Q: What is the target?

A: A YutD family protein from Amphibacillus.

Q: Here is its sequence: MMLEVEVEGQTYQVVENFKDGFQEKAFVERFSDILTKYDFIVGDWGYEQLRLKGFFDDQNTKASFDTKASTIDDYLYEYCNFGCAYFIVKRMG

And the starting binder, a nanobody: QVQLQESGGGLVQAGGSLRLSCAVSGIAVDEAQMYWYRQAPGKQRELVAIITTAGTTDYADSAKGRFTISRDNTKNTVYLQMDNLKPEDTAVYYCNALRILKEYWGQGTQVTVSS

Where do they meet?

A: Around target residues Val15 to Phe18 on a strand, nearby Phe40 and Ile88, and a helical patch bearing Ile72, Asp73 and Leu76. Numbering is sequential along each chain, with no antibody scheme. None of these binders has been made or tested, so structures and binding effects alike are predictions. Each mutant is compared with the template, the best design so far.

Q: Say we put Tyr59Val + Leu101Val into the binder. Tyr59 has no stable target contact, while Leu101 in CDR3 packs against target Phe40 and Ile88 and makes a backbone hydrogen bond to Glu16. Gain, loss or no real change?

A: A large predicted loss, with no reliable bound pose. Valine may be too short for that hydrophobic patch, though either mutation could be responsible.

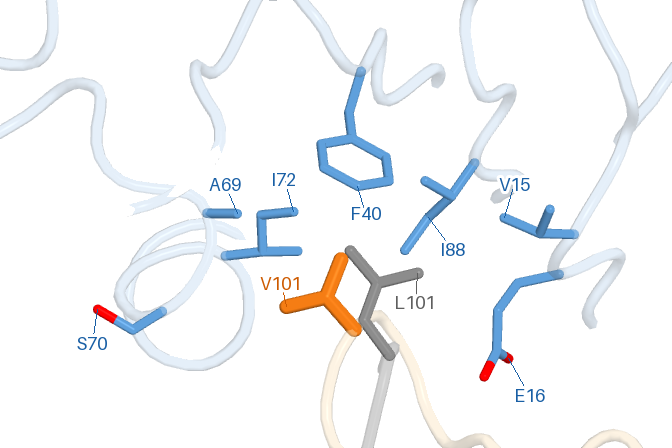
Leu101Val, with the old side chain gray, the new one orange, and target residues including Phe40 and Ile88 blue. Dashes in these pictures mark polar contacts in a single prediction; the discussion ignores those that don't recur across predictions.

Q: Is Tyr59Glu + Leu98Ile an improvement or a regression? Of the two, only Leu98 steadily touches the target, at Glu16.

A: A severe predicted regression, and the binder finds no convincing placement. Branching near the backbone might disturb CDR3, but this mutant also loses Tyr59.

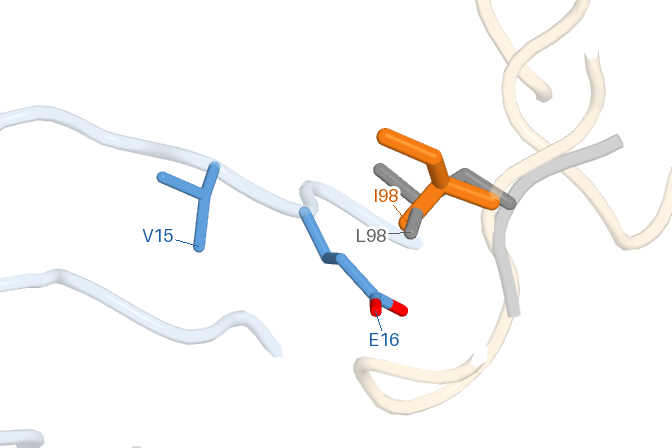
Leu98Ile beside target Val15 and Glu16.

Q: How does Thr57Ala + Asp58Tyr + Ile100Val affect recognition? Thr57 has no steady partner and Asp58 grazes target Met1. Ile100 lies against target Ile72, Asp73 and Leu76, with a backbone hydrogen bond to Glu16.

A: Predicted recognition suffers greatly, leaving the pose uncertain. Ile100 has the most contact to lose, but the mutations cannot be separated.

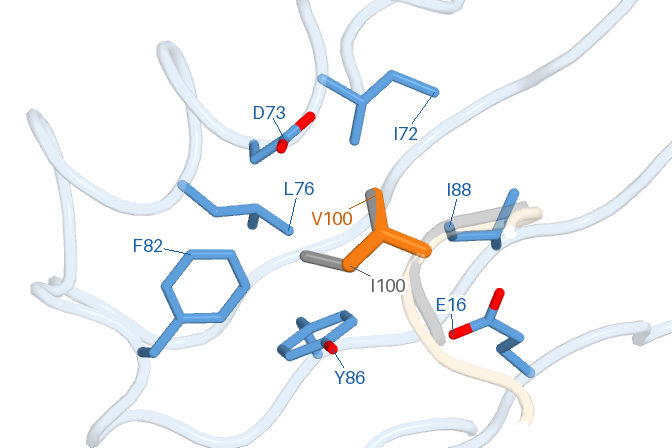
Ile100Val beside target Ile72, Asp73 and Leu76.

Q: What's the verdict on Leu101His alone, replacing the leucine against target Phe40 and Ile88?

A: Unfavorable, with far weaker predicted binding and no dependable pose. In this template, polar histidine may be a poor substitute on a hydrophobic patch.

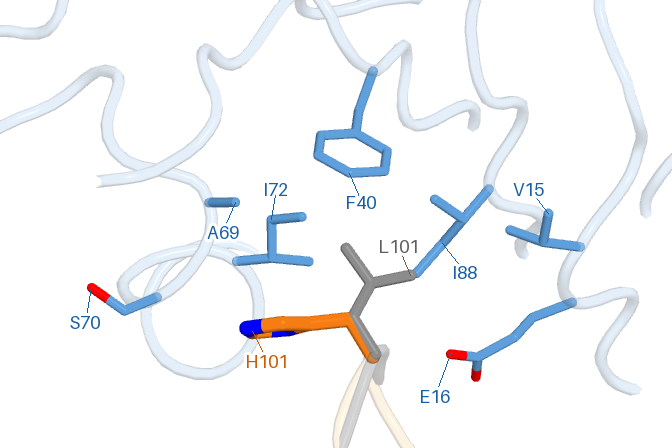
Leu101His, overlaid on the template's pose, near target Phe40 and Ile88.

Q: Suppose we introduce Leu98Thr + Ile100Ser, changing the residues against target Glu16 and the helical patch, respectively. Gain or loss?

A: A predicted gain, so this becomes the template. Thr98 still rests on target Glu16. Ser100 gives up target Ile72 and Leu76, keeps Asp73, and makes backbone hydrogen bonds to Tyr86 as well as Glu16. Binder Arg99 now meets target Phe18, while binder Thr53 loses its bond to the target's Asn17 backbone. Smaller, polar residues may let CDR3 settle better, though neither earns the credit alone.

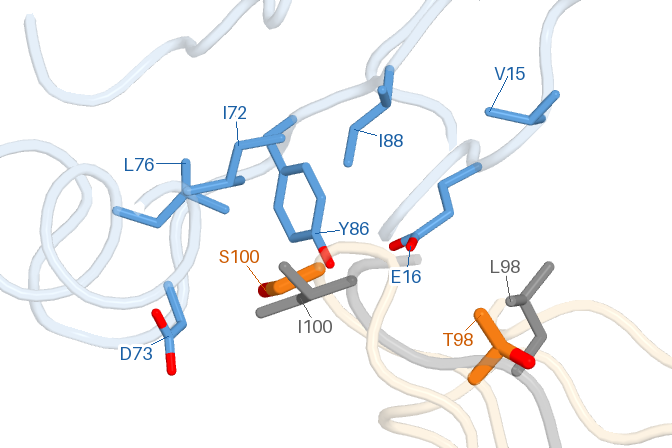
Leu98Thr + Ile100Ser with target Glu16, Asp73 and Tyr86.

Q: Ala54 in CDR2 only brushes target Asp20. Does Ala54Pro improve on the template or fall behind?

A: It falls far behind in predicted binding, with no settled pose. Proline restricts the backbone and lacks an amide hydrogen, which may distort the loop.

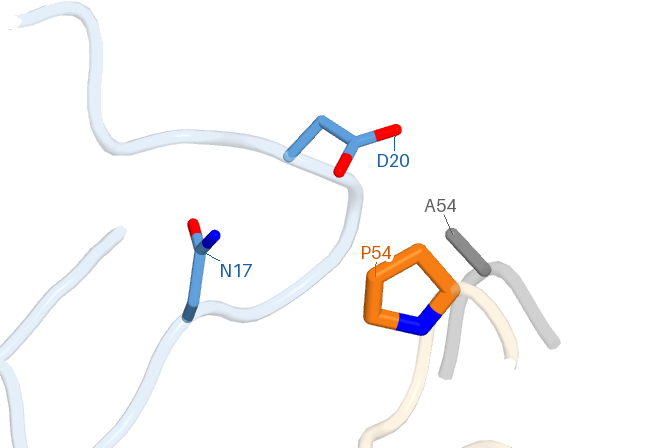
Ala54Pro near target Asn17 and Asp20.

Q: Help me understand how Tyr35Asn + Thr53Asn + Leu101His affects recognition. Tyr35 skims target Met2 and Val15. Thr53 touches target Phe18 and bonds to the Lys19 backbone, while Leu101 sits against target Phe40, Ile72 and Ile88.

A: Predicted recognition improves, and all three carry forward. Asn35 has no stable contact. Asn53 and His101 keep their predecessors' contacts and add packing against target Lys19 and Ala69, respectively. Binder Leu47 and Ile50 also reach target Met2. Since Leu101His alone hurts the starting design, its effect may depend on the altered CDR3, or its companions may compensate for it.

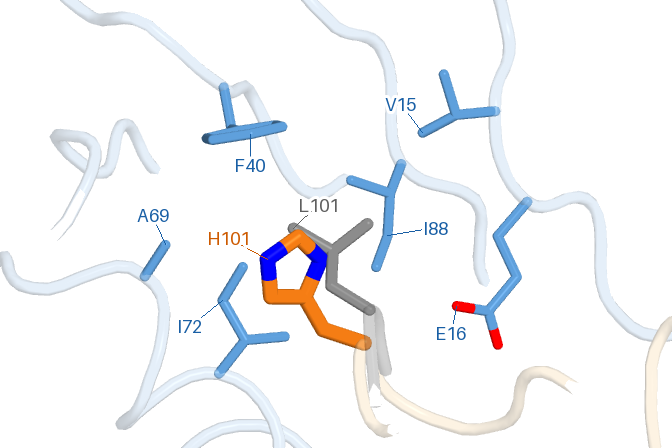
Leu101His among target Phe40, Ala69, Ile72 and Ile88.

Q: And the verdict on Asn53Trp? The asparagine lies against target Phe18 and Lys19, hydrogen-bonding to the latter's backbone.

A: Strongly unfavorable for predicted binding. No credible pose emerges, perhaps because tryptophan is too bulky to preserve that bond.

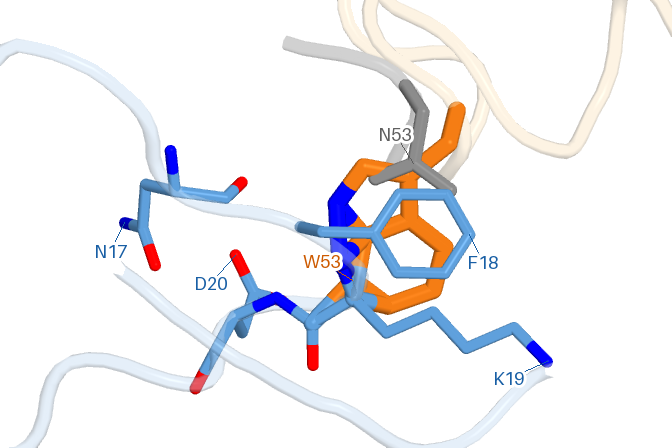
Asn53Trp beside target Phe18 and Lys19.

Q: Say we make Asp58Tyr by itself. Asp58 now hydrogen-bonds to the backbone of target Met2. Gain, loss or no change?

A: A predicted gain, giving a new template. Tyr58 trades that bond for packing against target Met1 and Met2, whose flexible, nonpolar side chains probably suit an aromatic ring. Its earlier appearance in a losing triple mutant was thus a poor guide to its value here.

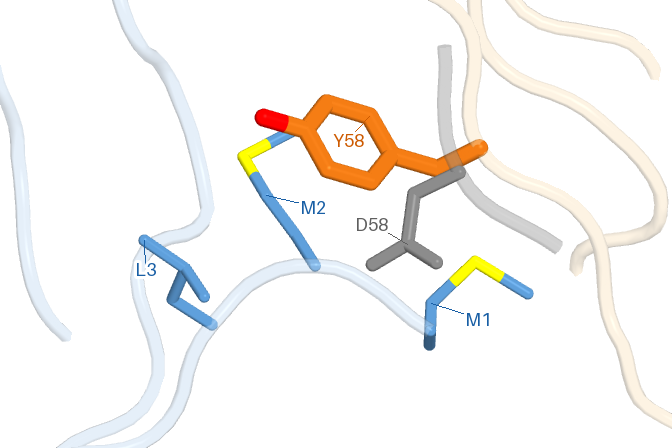
Asp58Tyr with target Met1, Met2 and Leu3.

Q: Is Glu31Ile + Thr52Phe + Thr98Leu a step forward or back? Glu31 and Thr52 lightly touch target Phe18 and Asn17, respectively, and Thr98 rests on Glu16.

A: A long step back in predicted binding, without a trustworthy pose. The added hydrophobic bulk may crowd the target strand, but no single cause stands out.

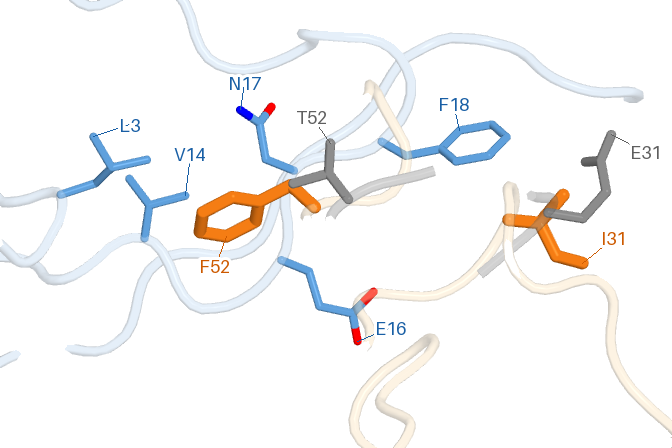
Glu31Ile + Thr52Phe near target Glu16, Asn17 and Phe18.

Q: What happens to recognition with Thr52Glu + Tyr59Phe + Ser100Asn? Thr52 grazes target Asn17 and Tyr59 grazes Met1. Ser100 touches target Asp73, with backbone bonds to Glu16 and Tyr86.

A: It is predicted to suffer badly, and the pose is unresolved. Asparagine may fit poorly in serine's place, or the new negative charge may be unwelcome near the target's acidic residues.

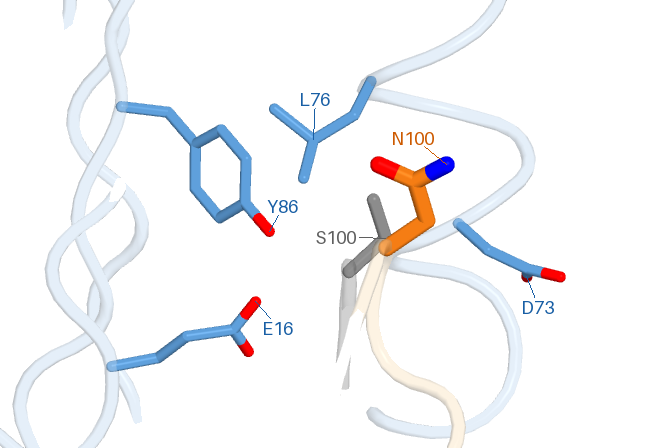
Ser100Asn, overlaid on the template's pose, with target Glu16, Asp73 and Tyr86.

Q: What's the call on Asn53Leu, at the contact with target Phe18 and Lys19?

A: Unfavorable, with much weaker predicted binding and no reliable placement. Leucine is close to asparagine in size but its side chain cannot hydrogen-bond, suggesting that polarity matters here.

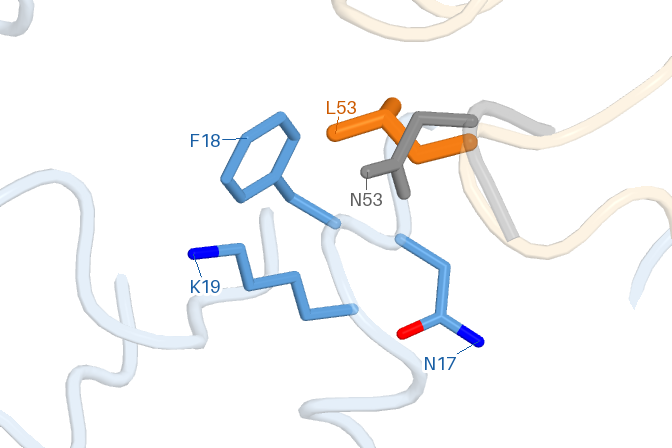
Asn53Leu, overlaid on the template's pose, beside target Phe18 and Lys19.

Q: Suppose we add Thr56Val + Ser100Asp. Thr56 scarcely reaches target Asp20, and Ser100 sits against target Asp73. Gain or loss?

A: A heavy predicted loss, with no clear pose. Repulsion from target Asp73 and Glu16 is plausible, although Thr56Val could contribute.

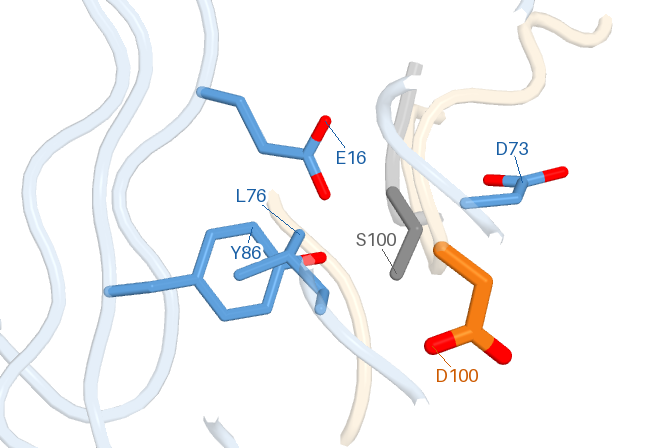
Ser100Asp near target Glu16 and Asp73.

Q: Is Ile50Ser + Ser100Val an improvement or a regression? Ile50 leans on target Met2, and Ser100 on target Asp73.

A: A major predicted regression. Val100 keeps the backbone bonds and adds packing against target Leu76 and Tyr86, but Ser50 hardly reaches Met2. Losing that hydrophobic contact may outweigh the additions, or valine may itself fit less well.

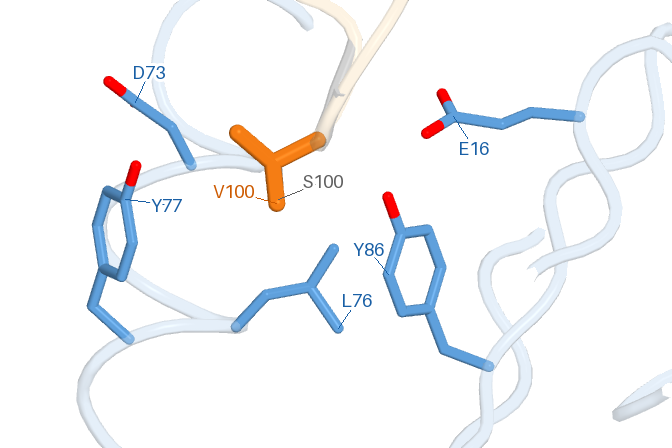
Ser100Val with target Asp73, Leu76 and Tyr86.

Q: How does recognition respond to Asn35Tyr? It restores the original CDR1 residue where asparagine has no steady contact.

A: Predicted recognition improves, and this becomes the template. Tyr35 now hydrogen-bonds to the backbone of target Val15, probably thanks to its longer reach. Binder Gln33 gains packing against target Met2 and Glu16, and binder Arg99 against target Tyr86. The earlier triple mutant may have won despite losing this tyrosine.

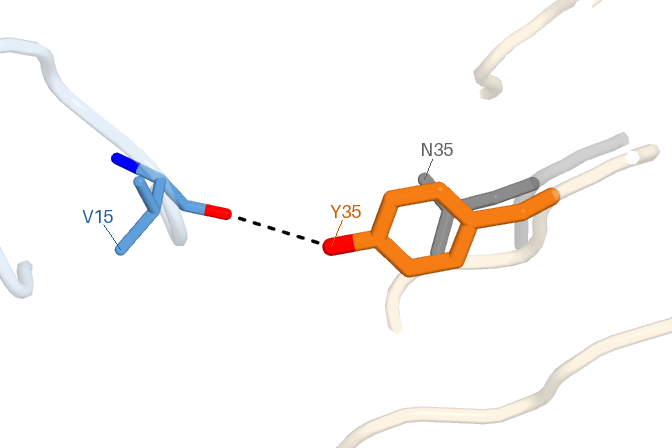
Asn35Tyr beside target Val15.

Q: What's the verdict on Gln33Asp + Tyr35Ala + Lys102Ala? Gln33 bonds to the target backbone at Val15 and Asn17, Tyr35 does so at Val15, and Lys102 forms a salt bridge with target Asp73.

A: Very unfavorable for predicted binding, with no convincing pose. The mutations probably strip away strand hydrogen bonds along with the charge pair, though their separate costs are unknown.

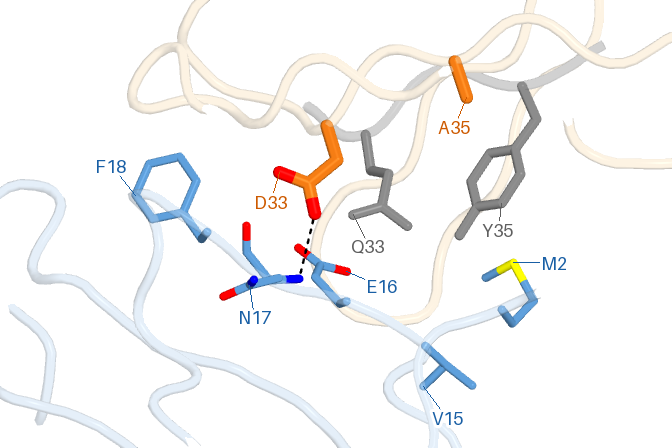
Gln33Asp + Tyr35Ala near target Met2, Val15 and Asn17.

Q: Say we engineer in Asn53Arg, where asparagine touches target Phe18 and bonds to the Lys19 backbone. Gain, loss or neither?

A: A large predicted loss, and the placement is uncertain. Arginine can donate hydrogen bonds, but is probably too long to make this one.

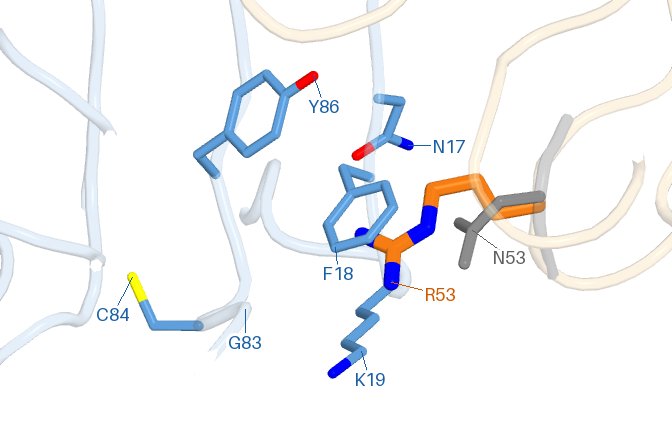
Asn53Arg, overlaid on the template's pose, near target Phe18, Lys19 and Tyr86.

Q: Is Asn53Tyr, at that same contact with target Phe18, better or worse than the template?

A: Far worse in predicted binding, with no dependable pose. Any benefit from pairing aromatic rings seems outweighed by losing a compact hydrogen-bonding residue.

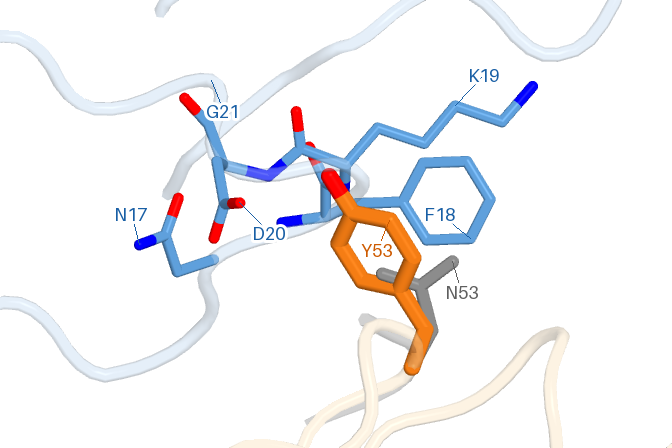
Asn53Tyr, overlaid on the template's pose, beside target Phe18, Lys19 and Asp20.

Q: What does Ile50Thr do to recognition, given that Ile50 packs against target Met2?

A: Predicted recognition suffers sharply. Thr50 only skims Met2, and binder Gln33 loses both its Met2 contact and its bond to target Val15, although binder Tyr58 picks up target Leu3. As with serine here, a smaller, polar residue seems to support the methionine poorly.

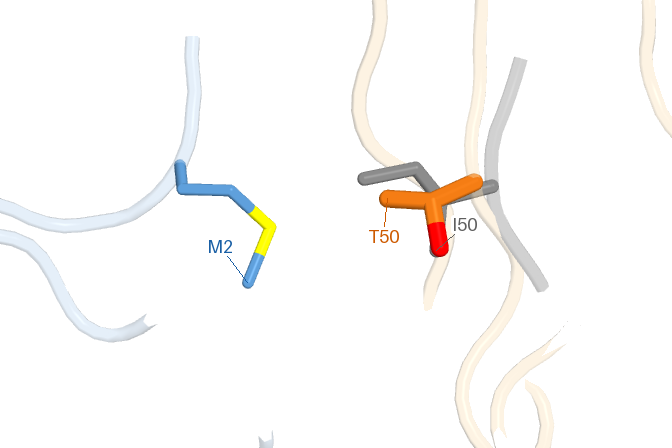
Ile50Thr beside target Met2.

Q: Which design comes out best overall?

A: The one carrying Thr53Asn + Asp58Tyr + Leu98Thr + Ile100Ser + Leu101His, with Tyr35 restored. It is predicted to bind far better than the start, through a confidently modelled interface.

Its sequence is: QVQLQESGGGLVQAGGSLRLSCAVSGIAVDEAQMYWYRQAPGKQRELVAIITNAGTTYYADSAKGRFTISRDNTKNTVYLQMDNLKPEDTAVYYCNATRSHKEYWGQGTQVTVSS

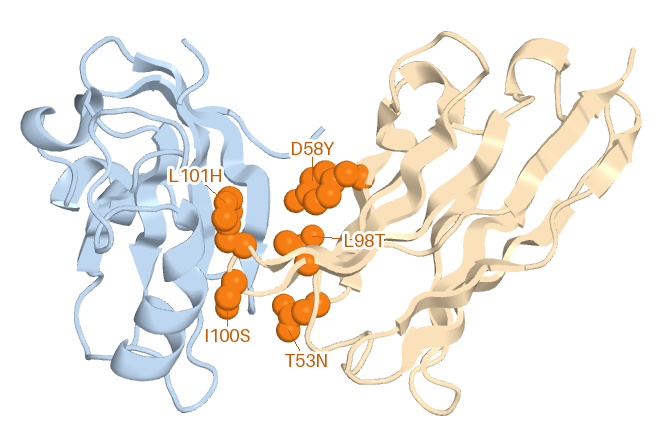
The final complex, with the target pale blue, the binder pale orange, and side chains that differ from the start as orange spheres.

Q: So what does this target want from a binder?

A: The predictions favor hydrogen bonds to the target backbone from Val15 to Lys19, supplied by binder Gln33, Tyr35 and a compact polar residue at 53. They also favor substantial hydrophobic or aromatic side chains, Ile50 and Tyr58, around the target's N-terminal methionines.

In CDR3, they favor the small polar pair Thr98 and Ser100, with backbone bonds from positions 100 and 101 to target Glu16. Binder Arg99 lies against target Phe18 and Tyr86, and Lys102 pairs with target Asp73. His101 covers the patch around target Phe40, though it succeeds only alongside other mutations.

They argue against large or purely hydrophobic residues at binder position 53, proline at 54 and small polar residues at 50. Replacing Ser100 with asparagine, aspartate or valine also looks risky, though that evidence comes only from combined mutations.